Reshaping a nanobody against an RmlD-like domain

The surface our nanobody covers is a largely hydrophobic helical face and the loops beside it, on a bacterial RmlD-like substrate binding domain-containing protein. Every structure and binding effect here comes from computation, and none from measurement.

Target sequence: MPLDNIPSPSNIIDKLVTYEKIIDVENSLTVIEDMIAVFHKLMEQKATGIFHVTNPGTIRHKEIIEMYQKIVDSSITKEWISNDELVKQGLAVKGRSNNCLQSNNLEKVGIKMRPVKEAVRDTLVKYAKLKENM

Starting nanobody: QVQLVESGGRLVQTGGSLRLSCAASGDTSSIKIVGWFRQAPGKEREFVAAILWDKPIKYYADSVAGRFTISRDNAKNTVALQMNSLKPEDTAIYYCAAFVEESRGNFAIYWGQGTQVTVSS

Backbone model:
Amino acid sequence: MPLDNIPSPSNIIDKLVTYEKIIDVENSLTVIEDMIAVFHKLMEQKATGIFHVTNPGTIRHKEIIEMYQKIVDSSITKEWISNDELVKQGLAVKGRSNNCLQSNNLEKVGIKMRPVKEAVRDTLVKYAKLKENM
Amino acid sequence: QVQLVESGGRLVQTGGSLRLSCAASGDTSSIKIVGWFRQAPGKEREFVAAILWDKPIKYYADSVAGRFTISRDNAKNTVALQMNSLKPEDTAIYYCAAFVEESRGNFAIYWGQGTQVTVSS
């Protein structure tokens, strides 16, 4: 799921902000600015093949909204639906959002992505500046 | 699986213009970025321009900024590179490349075969 500093309907930031009720899940993310940087570095190396391109670590949707409230707009309120409770009731299947273990072949070519929570916070700061000028 | 085919490379005069096209086929809904790269004889492959597939966000190398324009064509699945004010230093094989998210977090790289651009002095 892309997380971008540009406000748009396809941005996970805008999706989370728009919905009144949100399932609080823990996911891996790819911050678009960091994906672009990885693309440039891989292409300069004439890279081929498949690379795992996600910011290291995980982040919950609740954490993203809490950062948004502090950085962008503190007036946002949300009703949270526990994903763990849905799985216990048989209404959702756990593991479909699982982060697969894969070789970290980006490190093998000298590319390191910043931790996801740092990347999301920085992205929200940039998002706030762009939204202010809209 | 994505296939990329470049076209439009040819011989042009210094100061001339040329339009390159990159046609993408196959499973194109998963493409995230398309870029143009070039390689002159005896030199390393270098970045020229890139565009996000679903957004009008574009990036250019400093050496081509203001002279080259990357765009998605109305015909869909085609990315164009309009090259104006061409210089002999722009002589290279131009490659189209795509960054494709084939599964969550797993990005595949696809390259075209290249198209030759030659700018005569």

Numbering runs sequentially along each chain, without an antibody scheme. At the outset, the nanobody's CDR1, CDR2 and framework lie against the helical stretch from target I32 to E44, while CDR3 reaches across both that helix and the loop from target G49 to V53. Each candidate is compared with the parent sequence, meaning the best design so far. Residues belong to the nanobody unless marked as the target's.

1. What would you expect E102R+A108E to do to the strength of binding, if anything? Prediction: probably strengthen it. Both positions are in CDR3. A108 only grazes target G49 and I50, whereas the longer E108 rests against target I50, presumably through the nonpolar stem of its side chain. R102 makes no lasting contact where E102 brushes target I50. The added packing may help, but the substitutions also shift charges, and we cannot divide the credit. Both enter the parent sequence.

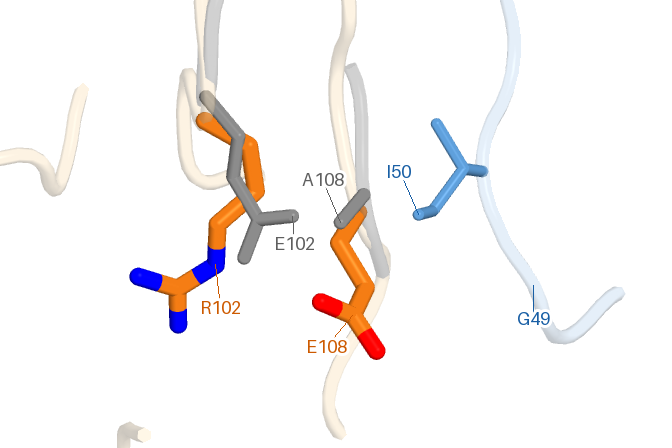
A108E and E102R beside target G49 and I50, with old side chains in gray, new ones in orange and target residues in blue. These views use one predicted model apiece and draw its polar contacts as dashes; the discussion ignores those that don't recur across predictions.

2. True or false: relative to the parent sequence, I57G+G105F would favor binding. Prediction: true. In CDR3, G105 offers only backbone hydrogen bonds, to target H52 and V53. F105 keeps the bond to V53 and lays its ring against target S28, L29, H52 and T54. This new contact surface plausibly outweighs the losses: G57 in CDR2 no longer reaches target I6, and I109 lets go of target A47, G49 and F51. Both substitutions are carried forward.

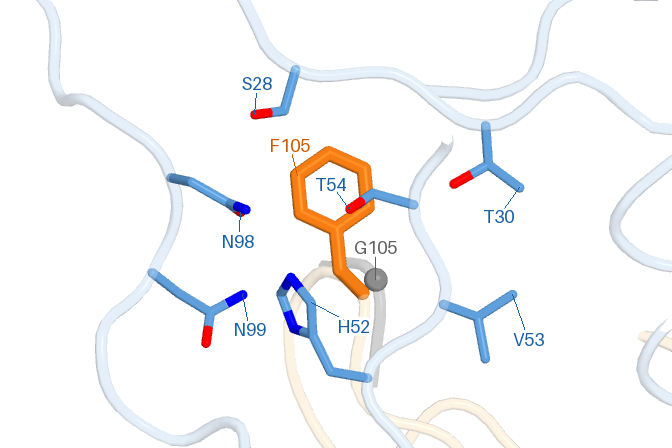
G105F among target S28, T30, H52, V53 and T54.

3. Is the S103G+I109R candidate predicted to bind more strongly? Prediction: no, it appears to bind far more weakly. Position 103 in CDR3 has no stable contact either way. I109, later in that loop, sits against target L42 and M43; arginine still touches M43 but trades packing on L42 for a hydrogen bond to its backbone. Meanwhile F99 loses target M35 and L42, and framework E44 approaches the like-charged target E44. A charge in this greasy patch is the likely problem, although the glycine could also loosen the loop. The parent sequence stands.

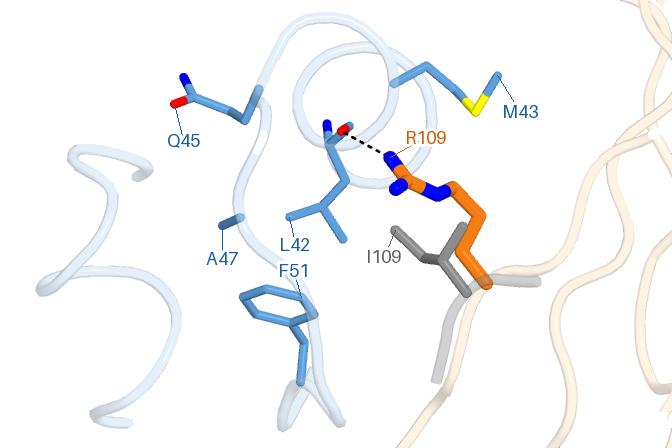
I109R near target L42, M43, A47 and F51.

4. Is complex formation favored or disfavored by Y59R+F99S? Prediction: disfavored. Position 59 in CDR2 leans on target I36 as either tyrosine or arginine. The larger change is in CDR3, where F99 nestles among target M35, F39, L42 and V53, and serine retains only F39. A small polar side chain probably leaves this hydrophobic hollow underfilled, even though R102 now reaches target I50. Neither substitution is kept.

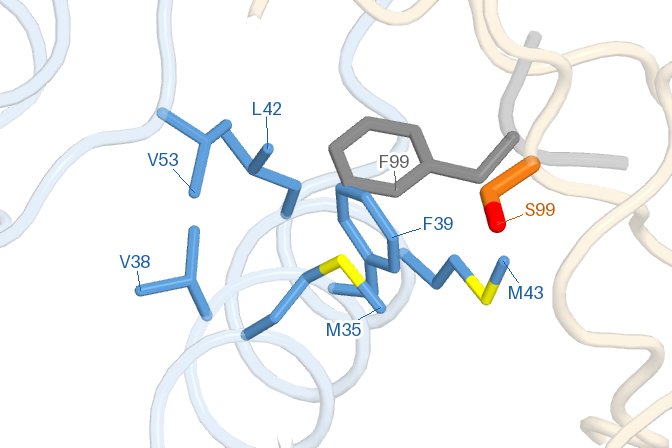
F99S with target M35, V38, F39, L42 and V53.

5. Should Y59F+F99Y+F105H go into an affinity-maturation round? Prediction: no, the combination seems to undermine binding severely. F59 preserves the contact with target I36. Y99 adds just a hydroxyl, yet it loses target M35, L42 and V53 and holds only F39. H105 keeps the backbone bond to target V53 and most of the ring's packing, but gives up target S28. Making both CDR3 rings more polar may be costly, though their shares cannot be separated. We stay with the parent sequence.

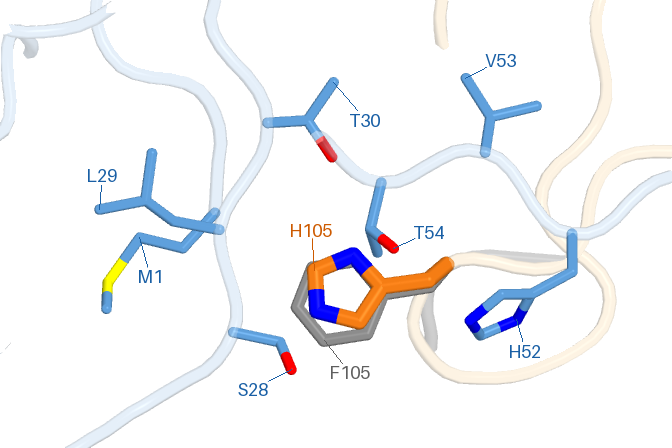
F105H beside target S28, L29, H52, V53 and T54.

6. Would the L52V+A98I candidate bind less or more avidly than the parent sequence? Prediction: about equally avidly. Shortening L52 in CDR2 preserves contact with target I32 but drops target I36. Position 98 in CDR3 scarcely meets target F39 at either size. Small gains elsewhere, with F37 reaching target H40 and K55 reaching target P2 and S10, may offset the loss. The parent sequence is unchanged.

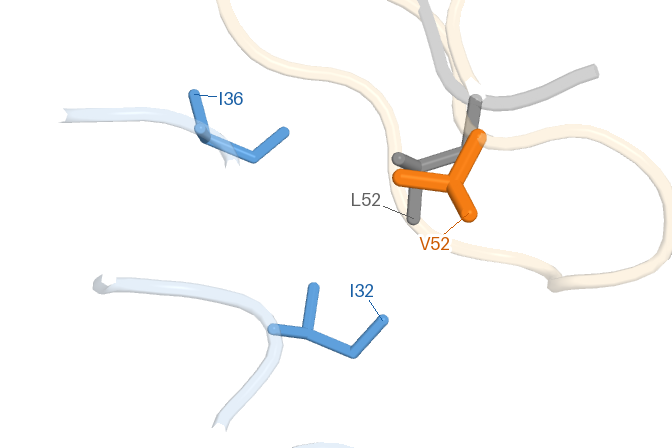
L52V next to target I32 and I36.

7. What might F105Y+F107I+I109L do to the strength of binding? Prediction: probably weaken it. On paper, much improves in CDR3. Y105 adds hydrogen bonds to the backbone of target M1 and S28, and L109 recovers target A47, F51 and the backbone bond to G49. However, I107 loses the contact that the phenylalanine makes with target M35, while retaining target V53 and the backbone bond to F51. That loss may matter, but the contacts alone do not explain the result. The candidate is set aside.

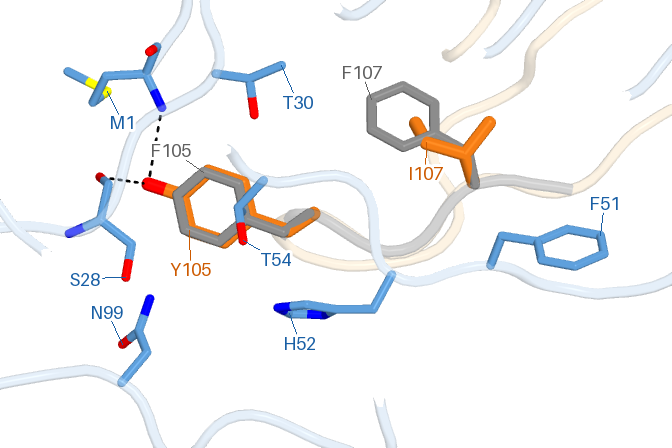
F105Y and F107I near target M1, S28, F51, H52 and T54.

8. True or false: V34G+F99Y would favor binding over the parent sequence. Prediction: false, it would disfavor binding. V34 in CDR1 hardly touches target F39, so glycine removes little from the interface, though it could weaken the nanobody's own core. Y99 keeps target M35 and F39 but loses L42 and V53, suggesting again that the hydroxyl keeps the ring from settling where phenylalanine does. Neither change goes forward.

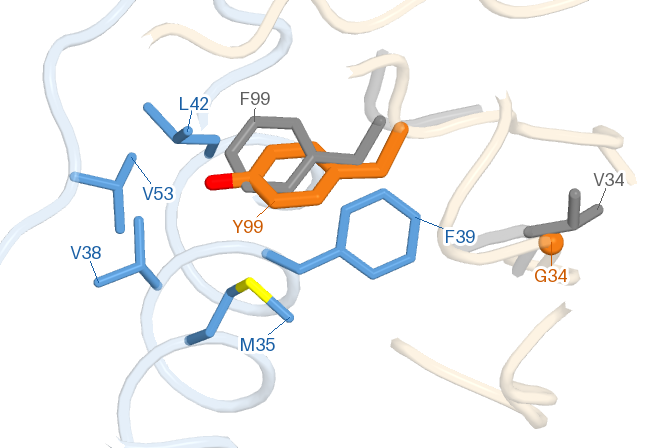
F99Y and V34G with target M35, V38, F39, L42 and V53.

9. Is the D54N+K55G+I109L candidate predicted to bind more strongly? Prediction: yes, it appears to. L109 holds target L42 and M43 and adds F39. In CDR2, K55 only skims the target by now, its starting salt bridge to target D4 already gone. With N54 and G55 lightly touching target S10, the neighboring P56 settles onto target I6 and S8, perhaps because glycine lets the turn adjust. Since I109L also appears in candidate 7, it does not guarantee a gain. All three substitutions join the parent sequence.

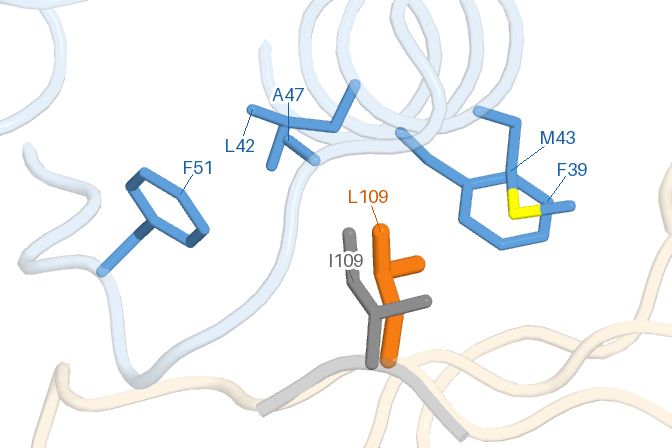
I109L among target F39, L42, M43, A47 and F51.

10. Does S29F+K32H favor or disfavor formation of the complex? Prediction: it favors it. Both positions are in CDR1. K32 has no persistent contact in the parent sequence, whereas H32 lies against target M35, and a flat ring is a reasonable partner for methionine. N54 also gains a backbone hydrogen bond to target S10. Like the serine before it, F29 makes no steady contact, so any contribution from it would be indirect. Both are adopted.

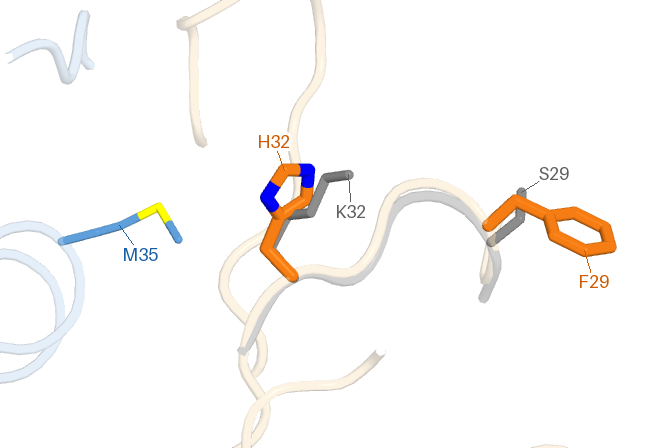
K32H and S29F, shown with target M35.

11. Does G57S+F99Y belong in an affinity-maturation round? Prediction: no, it seems to undermine binding. S57 in CDR2 gains a hydrogen bond to target D4, and Y99 forms hydrogen bonds to the backbone of target M35 and F39. Yet the ring surrenders target V38, L42 and V53, and I33 loses target I36. The new polar bonds apparently fail to repay the lost hydrophobic packing. The parent sequence remains.

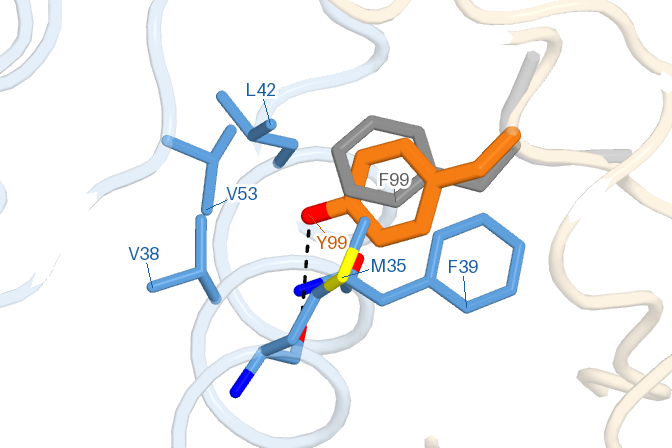
F99Y against target M35, V38, F39, L42 and V53.

12. Compared with the parent sequence, would I33V+N106D bind less or more avidly? Prediction: about as avidly. V33 in CDR1 still meets target M35, I36 and F39. D106 in CDR3, like asparagine, rests on target I50 and hydrogen-bonds to target H52. Similar shapes preserve the same partners, which probably explains the tie. Neither substitution is retained.

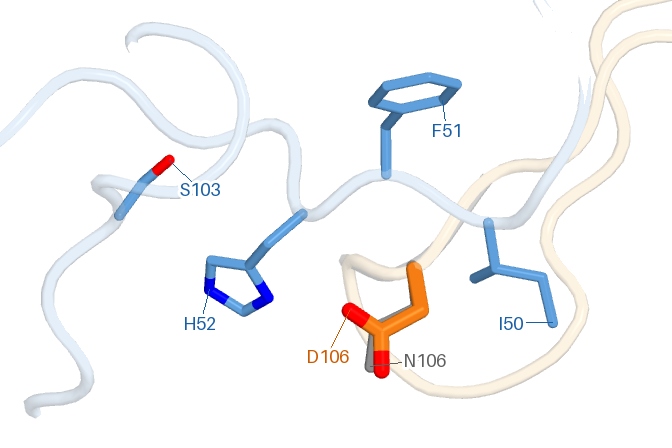
N106D beside target I50, F51, H52 and S103.

13. What effect on binding, if any, would you expect from N106D+L109F? Prediction: probably a weakening. D106 keeps its partners and adds a hydrogen bond to target S103. F109 touches target F39, L42 and M43 just as leucine does, while N54 loses its bond to target S10. Because N106D seems tolerated in candidate 12, suspicion falls on the rigid ring at 109, which may fit less comfortably, although its contacts show no defect. We keep the parent sequence.

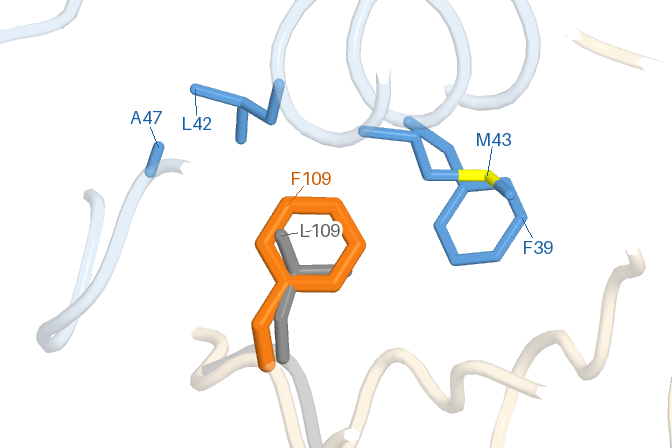
L109F among target F39, L42, M43 and A47.

14. True or false: A97L+F107R would favor binding relative to the parent sequence. Prediction: false, it would disfavor binding. L97, at the base of CDR3, touches the same target F39 and M43 as alanine, but framework F37 loses target F39 and H40, perhaps through crowding. R107 keeps target M35 and the backbone bond to target F51, yet abandons target V53 and brings a charge to a nonpolar site. Either change could be responsible, and both are dropped.

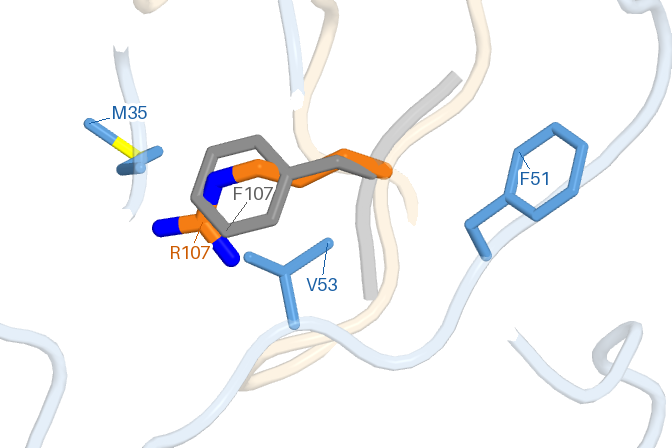
F107R with target M35, F51 and V53.

15. Is tighter binding predicted for I33Y+R102Y? Prediction: no, this candidate appears to bind much more weakly. Y33 in CDR1 reaches target H40 and hydrogen-bonds to it, but leaves target M35. Both F37 and A97 lose target F39, as though the bulky ring disturbs the fit along the helix. In CDR3, Y102 gives up the contact that R102 has come to make with target I50. The parent sequence is retained.

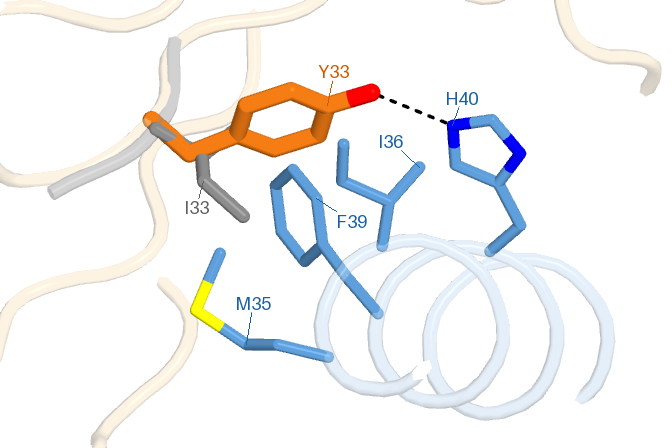
I33Y beside target M35, I36, F39 and H40.

16. Is complex formation helped or hindered by V34I+F107I? Prediction: hindered. Position 34 remains barely in reach of target F39. This time I107 preserves all the phenylalanine's partners, target M35, V53 and the F51 backbone. Nearby, however, F99 loses target V53 and L109 loses target F39. The aromatic ring may support its CDR3 neighbors better than a branched chain does, though V34I could contribute too. Neither is carried forward.

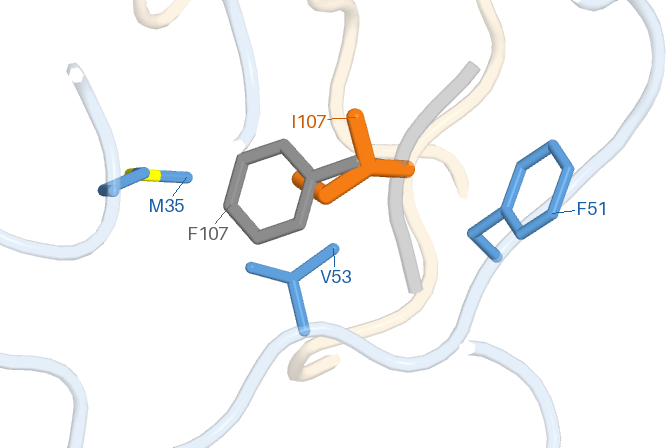
F107I near target M35, F51 and V53.

The best design overall is candidate 10, which carries S29F+K32H+D54N+K55G+I57G+E102R+G105F+A108E+I109L. It is predicted to bind far better than the starting nanobody, and its interface is modelled with confidence.

Final nanobody: QVQLVESGGRLVQTGGSLRLSCAASGDTFSIHIVGWFRQAPGKEREFVAAILWNGPGKYYADSVAGRFTISRDNAKNTVALQMNSLKPEDTAIYYCAAFVERSRFNFELYWGQGTQVTVSS

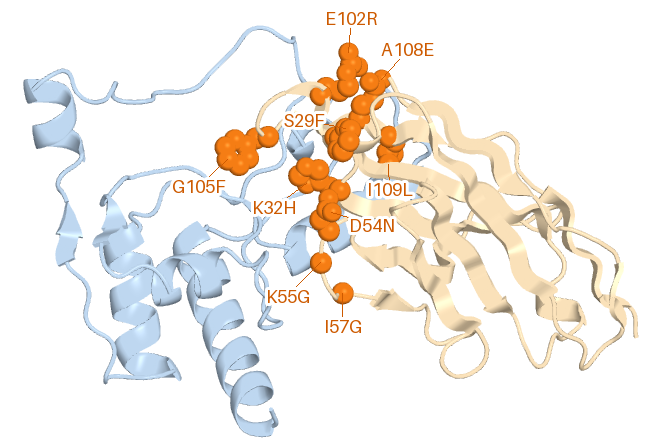
The whole final complex, with the target in pale blue, the nanobody in pale orange and side chains that differ from the start as orange spheres.

What does this target want from a binder? The predictions favor close nonpolar packing over target M35, I36, F39, L42, M43 and V53. That means phenylalanine at 99 and 107, leucine or isoleucine at 109, and a compact branched side chain at 33, supported by H32, a small A97 and framework F37, F47 and W111. Along the neighboring target loop, they favor backbone hydrogen bonds from 105 and 107 to target V53 and F51, with phenylalanine at 105 covering target S28, L29 and T54. Asparagine or aspartate at 106 suits target H52, and E108 lies on target I50. At the edge, a CDR2 turn containing glycine lets P56 approach target I6 and S8.

The predictions argue against serine or tyrosine at 99, isoleucine or arginine at 107, arginine or phenylalanine at 109, and tyrosine at 33. Each is seen only alongside other substitutions, so the recurring patterns at 99 and 107 are the firmest guides. On this surface, the predictions favor preserving hydrophobic fit over trading it for extra hydrogen bonds.